Editing an antibody Fv against ribosomal protein uL13

Target, bacterial large ribosomal subunit protein uL13: MVKTAGILRVWHLLDCKEQTLGRLSTQIATLLIGKGKVDYTPHMDMGDFVVIINAKDIALTGNKLLDKQYSRHSGHPGGFRQESAGRLMERDPRKVIENAVRGMLPKNKLQDPRMSRLKVYQGKDHPHGEI

Starting Fv, numbered sequentially along each chain: VH: EVKLVESGGDLVKPGGSLKLSCAASGFDFDGYALSWVRQTPDKRLEWVATIRAFGTGTYYPDSVKGRFTISRDNAKNTLYLQMSSLKSEDTAMYYCARFVMIADEEEHYWGQGTTVTVSS VL: DIELTQSPSSLTVTAGEKVTMSCKSSQSIKPNEFGNINLTWYQQKPGQPPKLLIYWVSNRASGVPDRFTGSGSGRDFTLTISSVQAEDLAVYYCQNRRDGRTTFGAGTKLELK

This is the structural model for those sequences.
Amino acid sequence: MVKTAGILRVWHLLDCKEQTLGRLSTQIATLLIGKGKVDYTPHMDMGDFVVIINAKDIALTGNKLLDKQYSRHSGHPGGFRQESAGRLMERDPRKVIENAVRGMLPKNKLQDPRMSRLKVYQGKDHPHGEI
Amino acid sequence: EVKLVESGGDLVKPGGSLKLSCAASGFDFDGYALSWVRQTPDKRLEWVATIRAFGTGTYYPDSVKGRFTISRDNAKNTLYLQMSSLKSEDTAMYYCARFVMIADEEEHYWGQGTTVTVSS
Amino acid sequence: DIELTQSPSSLTVTAGEKVTMSCKSSQSIKPNEFGNINLTWYQQKPGQPPKLLIYWVSNRASGVPDRFTGSGSGRDFTLTISSVQAEDLAVYYCQNRRDGRTTFGAGTKLELK
Repeated sequence: MVKTAGILRVWHLLDCKEQTLGRLSTQIATLLIGKGKVDYTPHMDMGDFVVIINAKDIALTGNKLLDKQYSRHSGHPGGFRQESAGRLMERDPRKVIENAVRGMLPKNKLQDPRMSRLKVYQGKDHPHGEI
Repeated sequence: EVKLVESGGDLVKPGGSLKLSCAASGFDFDGYALSWVRQTPDKRLEWVATIRAFGTGTYYPDSVKGRFTISRDNAKNTLYLQMSSLKSEDTAMYYCARFVMIADEEEHYWGQGTTVTVSS
Repeated sequence: DIELTQSPSSLTVTAGEKVTMSCKSSQSIKPNEFGNINLTWYQQKPGQPPKLLIYWVSNRASGVPDRFTGSGSGRDFTLTISSVQAEDLAVYYCQNRRDGRTTFGAGTKLELK
């Protein structure tokens, strides 16, 4: 059992250049869950930090990915919005990656902690130093 | 527990090619960046290549760019360095290394090295 | 790219003496969001690969004795050995990693009389 000595979380950096959304999102989810760790235990949050650079360069392949609808709500009456992944990609490529990864994570108490360790940046610059 | 073992070093003639391997164990290989660093006979350390997790980025200094290619086979937990157009100044001990930030620390691991000699 | 200049190139001292060596970067090395400056010291003994000694300027790696102290900021960094022991005979390198690239200093060789 991994206890107070603890869960050591590694910092990973992945670059979106020449990568497709589906493949990269699966790789990110694997790191956020921590399934590759020797002591992996499903009920514990054992995942790592993942930094993504050059999100603007991620490739969306296939019409289903481009046409995928993403919803948001402003919190006001009539504030519901829906847009394609293609349009979201033009507006905020970081959210495209975040949404894809969230959809690949188990929907349980650990989802929000896992997503909090995902750091996505449009270009190469980020504040985490050399990781 | 973490283990990096280089192999493939040899004597080659200028202009020749050589492929180095680094077998890795004791960690989840796919998710880690890995580097090649060489030590020349005068004991200087020189970084020669880095590949990011899953192969999502490669970096080289100008001295080897275009001649060396770093790659990884994640199914075999093996890092490679393909060297071509070798020159006498490429003579060195070649190390495989992992530099990673874990929690509030850095962990650095190096292999034992493999020797490449470029000579007529 | 950042260049690292180490001085002196070699030192010969008596056991028990205090030793100080310098690493100067061509550019200021800025801290990250956590305040960490990517400046590393390695110790390399004959026939061995480099061994991590100090990371982030001043943090000792696991198993490194208290006599090793790192300091500095900006462009100027120092490794100090408060009382040199026989096992400290080695070459010491500084290193910086930045934007996926890595730079090493030329090294400082430590010898005992």

Every structure and binding outcome described here is predicted by computation rather than measured.

1. The edits are glutamine in place of VH Tyr32, aspartate in place of VH Arg52, leucine in place of VH Ile102 and glutamate in place of VL Gly100. On the target, the tyrosine touches Val10 and His12, and the isoleucine Leu8 and Val10. The arginine contacts Leu13 and Ile131 and forms a salt bridge with Glu130, to which the glycine makes a backbone hydrogen bond. The variant ranks far worse and is dropped. The model cannot place it reliably, possibly because two new acids would face target Glu130.

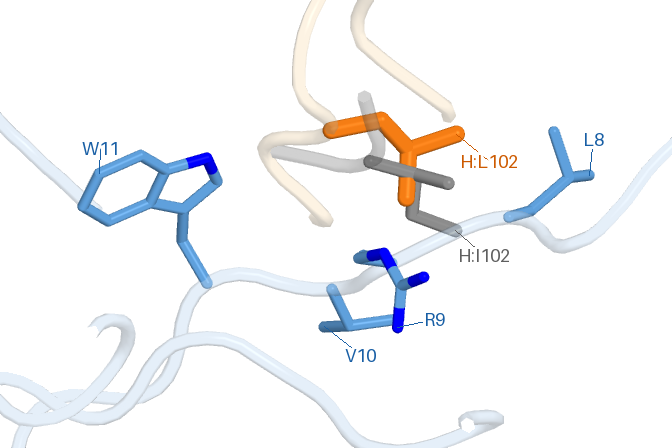
Leucine in place of VH Ile102, overlaid on the earlier pose, with the old side chain gray, the new one orange and target Leu8, Arg9, Val10 and Trp11 blue. Dashes in these pictures mark polar contacts in a single prediction; the text counts only contacts that most of the models share.

2. Lysine goes in place of VH Met101 and aspartate in place of VL Asn32. The methionine pairs backbones with target Trp11 and touches both it and Ile131, while the asparagine hydrogen-bonds to the backbone of target His128. The modelled interface improves greatly, and this becomes the working design. The lysine keeps the Trp11 contacts and takes over bonding to the His128 backbone. The aspartate lies against target Gly129, and VL Phe34 leaves target Trp11. Lysine's amino group suits a backbone carbonyl, which may explain the gain, though neither edit is tested alone.

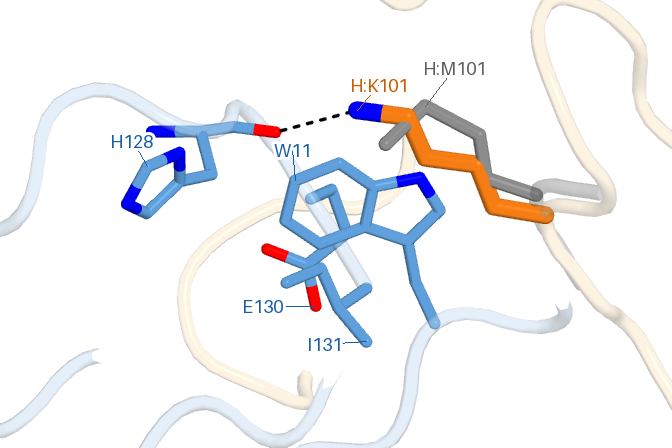
Lysine in place of VH Met101, with target Trp11, His128, Glu130 and Ile131.

3. This trial puts glycine in place of VH Asp104, which touches target Met1, and isoleucine in place of VL Asp32, which touches target Gly129. By the model, the result is much less likely to bind. The isoleucine still meets Gly129, but the glycine has no stable contact. A looser VH loop or a hydrophobic group in polar surroundings could be responsible.

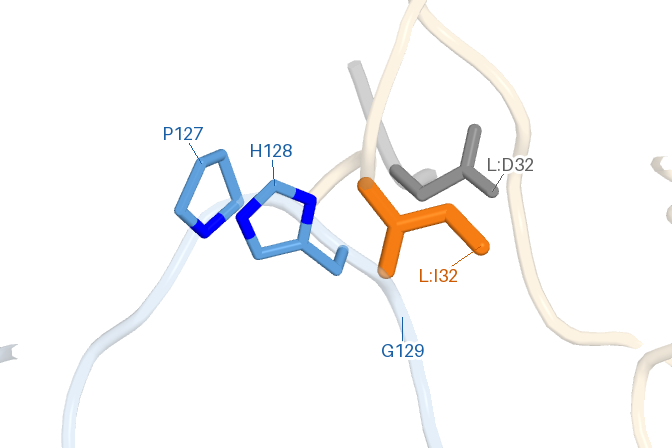
Isoleucine in place of VL Asp32, with target Pro127, His128 and Gly129.

4. Tryptophan in place of VL Glu33 comes with asparagine in place of VL Gly100. The glutamate rests on target Pro127, pairs backbones with it and hydrogen-bonds to target His128; the glycine has its backbone bond to target Glu130. The pair ranks worse than the working design. Both backbone bonds survive, but the tryptophan lies against His128 without hydrogen-bonding to it. Added bulk may be a poor substitute for that polar link.

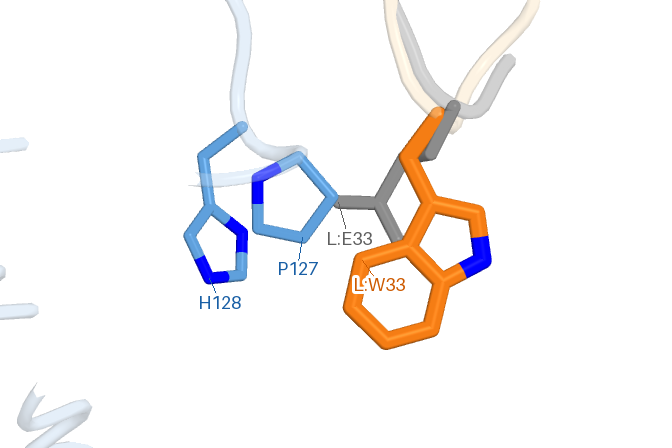
Tryptophan in place of VL Glu33, beside target Pro127 and His128.

5. The edits are phenylalanine in place of VH Tyr59, which grazes target Asp15, and aspartate in place of VL Glu33, the partner of target Pro127 and His128. The modelled interface deteriorates. The phenylalanine finds no lasting contact, and the aspartate holds Pro127 but loses the His128 bond. The shorter acid probably cannot reach, although the missing tyrosine hydroxyl may also matter.

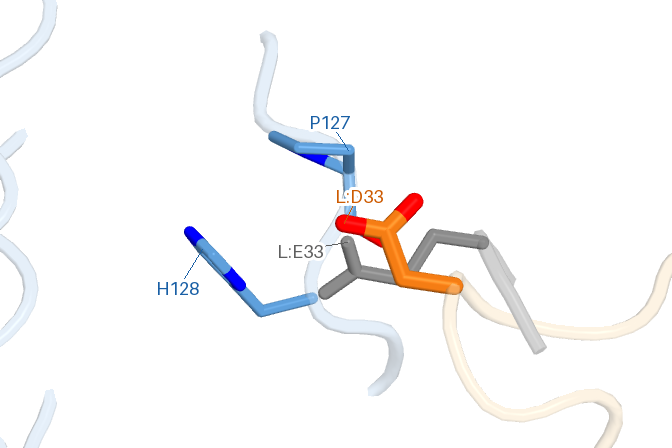
Aspartate in place of VL Glu33, beside target Pro127 and His128.

6. VH takes lysine in place of Arg52 and methionine in place of Lys101; VL takes proline in place of Lys30 and asparagine in place of Asp32. On the target, the arginine now touches Leu13, VH Lys101 engages Trp11 and His128, and the aspartate meets Gly129. VL Lys30 has no regular partner. The ranking is far worse. VH Lys52 bonds to target Glu130 and Ile131, but the methionine cannot make the His128 backbone bond. Undoing both edits of trial 2 is a plausible cause.

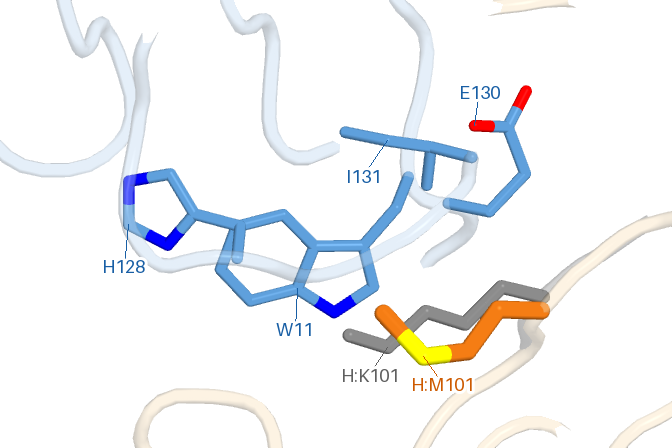
Methionine in place of VH Lys101, with target Trp11, His128, Glu130 and Ile131.

7. Isoleucine goes in place of VH Gly31, which has a backbone hydrogen bond to target His12, and leucine in place of VH Arg52, which leans on target Leu13. The ranking is essentially unchanged, so the working design stays. The isoleucine keeps the bond and adds packing against target His12 and Leu31, while the leucine covers target Leu13 and Leu14. The arginine's charge appears dispensable here, yet the extra hydrophobic contact brings no net gain.

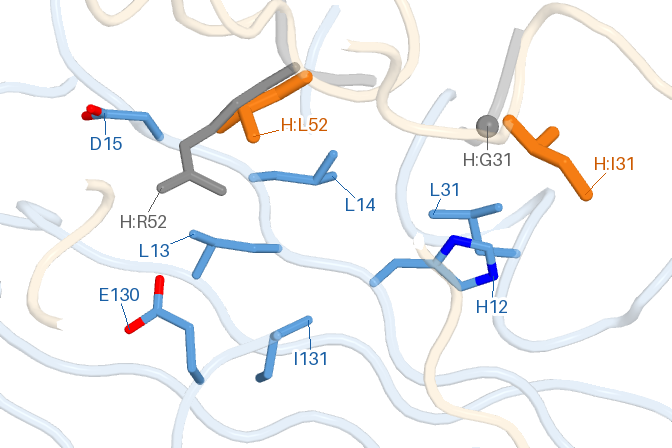
Leucine in place of VH Arg52 and isoleucine in place of VH Gly31, with target residues including His12, Leu13, Leu14 and Leu31.

8. This trial combines leucine in place of VH Arg52, glycine in place of VH Ile102, proline in place of VL Lys30 and serine in place of VL Asn38. On the target, the arginine touches Leu13, the isoleucine Leu8 and Val10, and the asparagine only brushes Glu130; the lysine has no settled contact. By the model, the variant is more likely to bind, and all four edits enter the working design. The leucine spans target Leu13 and Leu14 and the serine sits against Glu130, while the glycine skims the surface and the proline stays clear. VL Glu33 lets go of target Pro127, and both it and VL Asp32 now press on target His128. VL Gly100 loses its bond to target Glu130. Since the leucine gives no net gain in trial 7, reshaping of the loops may contribute.

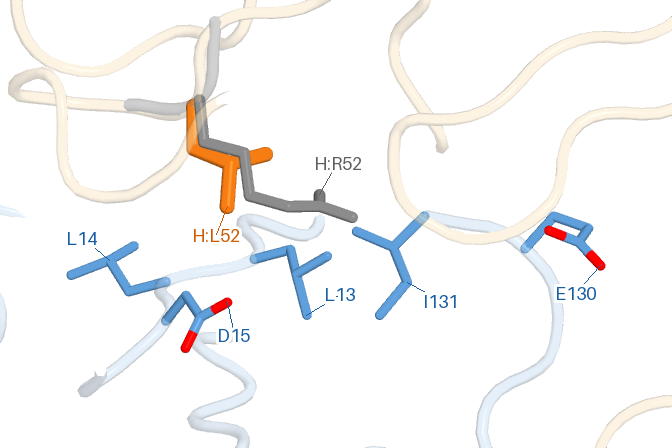
Leucine in place of VH Arg52, with target Leu13, Leu14, Asp15, Glu130 and Ile131.

9. Glutamate goes in place of VH Tyr59, now hydrogen-bonded to target Asp15, and phenylalanine in place of VL Asn96, at the fringe of target Glu130. This variant ranks worse. Neither new side chain keeps a contact with the target. The glutamate gives up a hydrogen bond and may be repelled by Asp15, though the phenylalanine could share the blame.

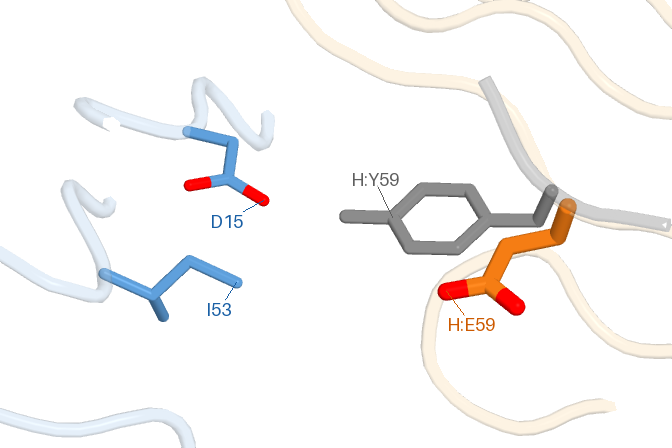
Glutamate in place of VH Tyr59, with target Asp15 and Ile53.

10. The edits are tyrosine in place of VH Gly31 and arginine in place of VH Tyr32. The glycine has its backbone bond to target His12, and the old tyrosine lies over target Val10 and His12. The modelled interface deteriorates sharply. VH Tyr31 retains the bond and reaches target Thr30, Leu31 and Gly36, while the arginine hydrogen-bonds to His12 but leaves Val10. Losing aromatic packing there may be costly, or the new ring may crowd the loop.

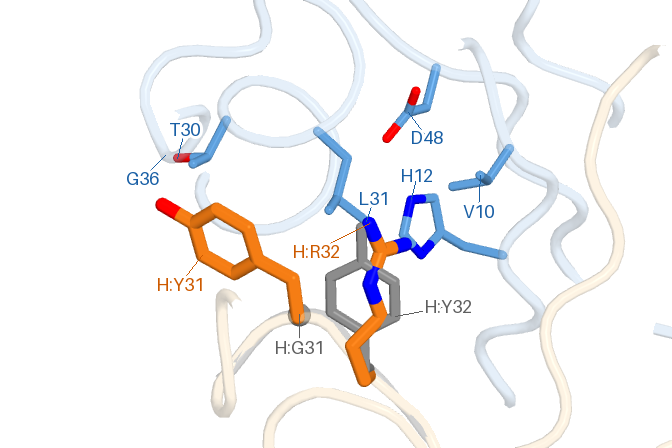
Tyrosine in place of VH Gly31 and arginine in place of VH Tyr32, with target residues including Val10, His12, Thr30, Leu31 and Gly36.

11. VH takes phenylalanine in place of Tyr32 and threonine in place of both Lys101 and Asp104; VL takes arginine in place of Ser38. On the target, the tyrosine touches Val10 and His12, the lysine Trp11 and His128, and the serine Glu130; the aspartate now has no fixed partner. Binding is less likely, by the model. The phenylalanine keeps only His12. VH Thr101 and VL Arg38 both hydrogen-bond to the Glu130 backbone, but the lysine's Trp11 packing and His128 bond are gone. The new bonds apparently do not repay these losses.

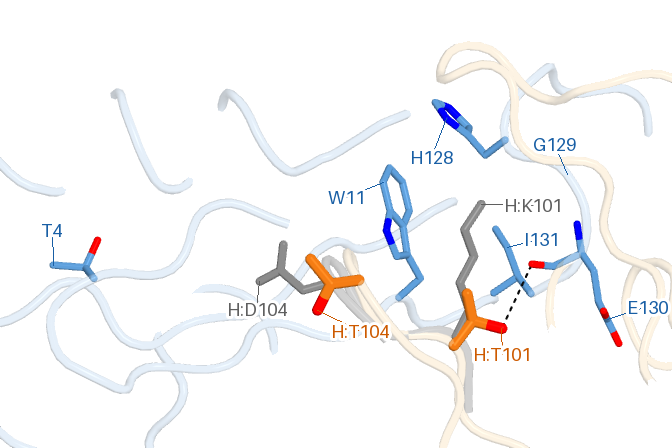
Threonine in place of VH Lys101 and VH Asp104, with target residues including Thr4, Trp11, His128 and Glu130.

12. Tyrosine in place of VH Thr56 comes with valine in place of VL Asp99. The threonine touches target Leu14 and Gln19. The aspartate touches target Leu13, hydrogen-bonds to His126, and has backbone-mediated bonds with Ile131 and the like-charged Glu130. The result ranks worse. The tyrosine spreads to target Arg23, Leu24 and Gln27, bonding to Gln27 and the Asp15 backbone, while the valine loses His126 and Ile131. Those lost polar contacts may outweigh the wider footprint.

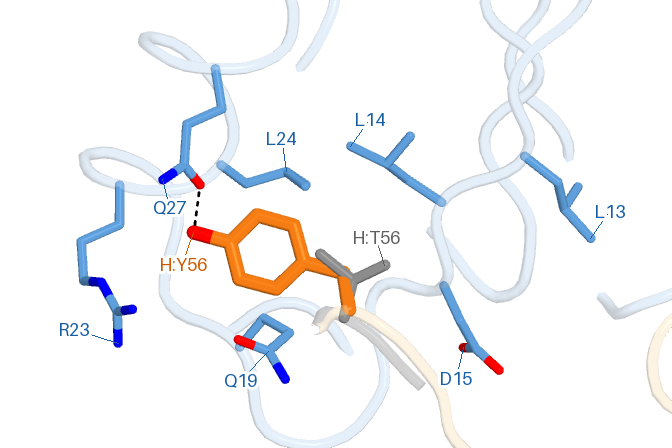
Tyrosine in place of VH Thr56, with target residues including Leu14, Asp15, Gln19, Arg23, Leu24 and Gln27.

13. Threonine goes in place of both VH Asp28, which rests on target Gly36, and VL Asp99, which contacts target Leu13, His126, Glu130 and Ile131. The modelled interface holds about level, and neither edit is kept. VH Thr28 adds a hydrogen bond to the Gly36 backbone, and VL Thr99 retains only the His126 bond. Set beside the valine, this suggests that a polar partner for His126 matters more than the charge, although gains elsewhere could mask a cost.

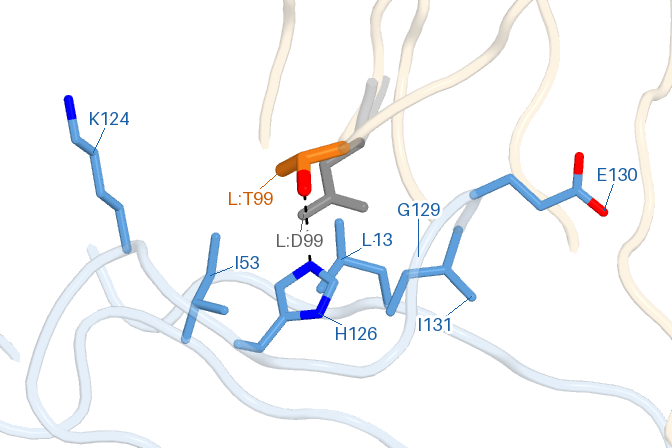
Threonine in place of VL Asp99, with target residues including Leu13, His126, Glu130 and Ile131.

14. All edits are in VH: isoleucine in place of Gly31, tyrosine in place of Leu52, aspartate in place of Ala103 and asparagine in place of Asp104. On the target, the glycine bonds to His12, the leucine covers Leu13 and Leu14, and the alanine pairs backbones with Arg9; the old aspartate is unengaged. The modelled interface deteriorates. The His12 and Arg9 bonds persist, and the asparagine grazes target Lys3 and Leu8. The tyrosine trades Leu14 for a bond to the target Ile131 backbone, and VH Thr56 also leaves Leu14. Uncovering that hydrophobic residue is one possible cause.

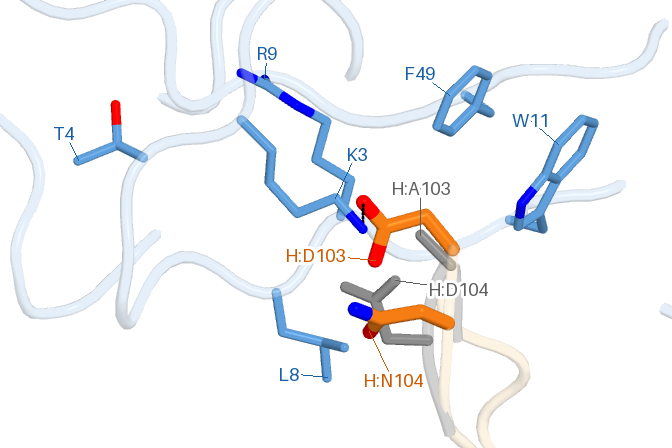
Aspartate in place of VH Ala103 and asparagine in place of VH Asp104, with target residues including Lys3, Leu8 and Arg9.

15. This trial puts isoleucine in place of VH Gly31, bonded to target His12, and asparagine in place of VH Gly102, which skims target Arg9, Val10 and Trp11. By the model, binding is about as likely as before, and the working design stands. The isoleucine adds packing on target His12 and Leu31, and the asparagine on Val10. Meanwhile VH Asp28 leaves target Gly36 and VH Tyr32 leaves target His12, so gains and losses may cancel.

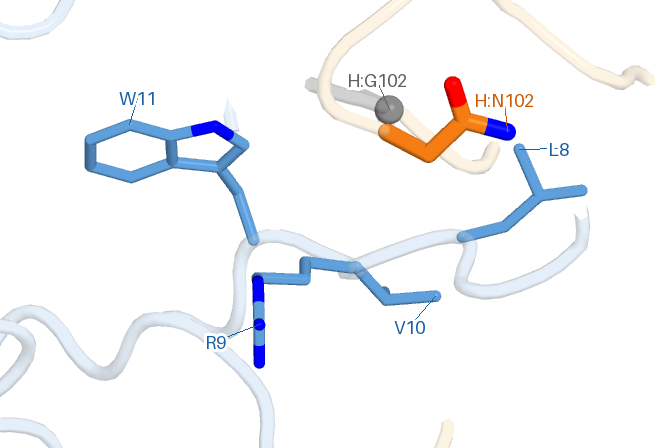
Asparagine in place of VH Gly102, with target Leu8, Arg9, Val10 and Trp11.

16. VH takes arginine in place of Tyr32, glycine in place of Leu52 and tyrosine in place of Phe54; VL takes leucine in place of Glu33. On the target, the old tyrosine touches Val10 and His12, the old leucine Leu13 and Leu14, the phenylalanine Gln27 and Leu31, and the glutamate His128. The variant ranks far worse. With no dependable docking, its contacts cannot explain the result, but disturbing so many sites together is probably too much.

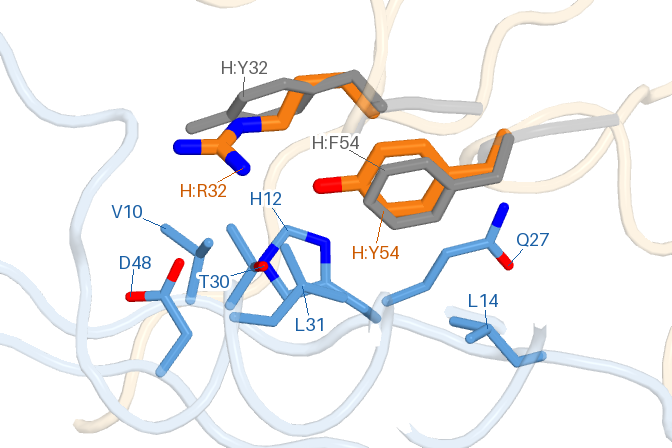
Tyrosine in place of VH Phe54 and arginine in place of VH Tyr32, with target residues including Val10, His12, Gln27 and Leu31.

The best design overall is the working design from trial 8, carrying VH Leu52, Lys101 and Gly102 and VL Pro30, Asp32 and Ser38. It ranks far better than the start, and its interface is predicted with confidence.

Final Fv: VH: EVKLVESGGDLVKPGGSLKLSCAASGFDFDGYALSWVRQTPDKRLEWVATILAFGTGTYYPDSVKGRFTISRDNAKNTLYLQMSSLKSEDTAMYYCARFVKGADEEEHYWGQGTTVTVSS VL: DIELTQSPSSLTVTAGEKVTMSCKSSQSIPPDEFGNISLTWYQQKPGQPPKLLIYWVSNRASGVPDRFTGSGSGRDFTLTISSVQAEDLAVYYCQNRRDGRTTFGAGTKLELK

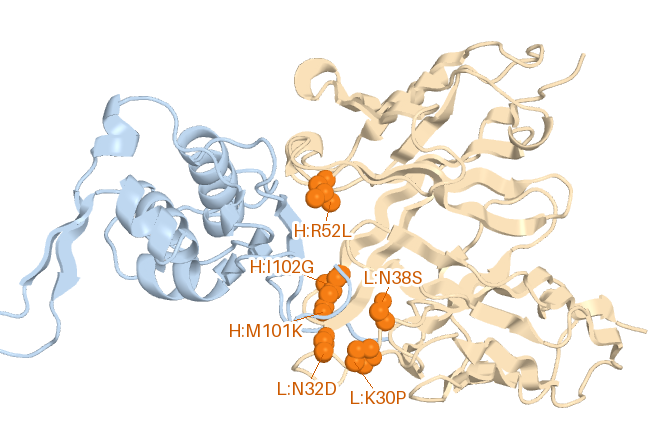
The whole final complex, with the target pale blue, the binder pale orange and side chains that differ from the start as orange spheres.

Against this target, the predictions favor a VH loop that pairs backbones with target Arg9 and Trp11 through positions 103 and 101. Lysine suits VH 101, being long enough to lie on target Trp11 and bond to the His128 backbone. Around it they favor hydrophobic cover: VH Tyr32 over target Val10 and His12, VH Leu52 over target Leu13 and Leu14, and VH Phe54 against target Gln27 and Leu31. Polar sites are best matched with polar partners: VL Asp32 and Glu33 at target His128, aspartate or threonine at VL 99 for target His126, a small VL Ser38 beside target Glu130, and VH Tyr59 for target Asp15.

The predictions disfavor replacing VH Tyr32, VH Lys101 or VL Glu33, putting hydrophobic residues at VL 32 or 99, and adding acids at VH 52, VH 59 or VL 100, near the target's own acids. Extra contact from larger side chains does not reliably help. Because every trial combines edits, each of these single-position preferences remains an inference.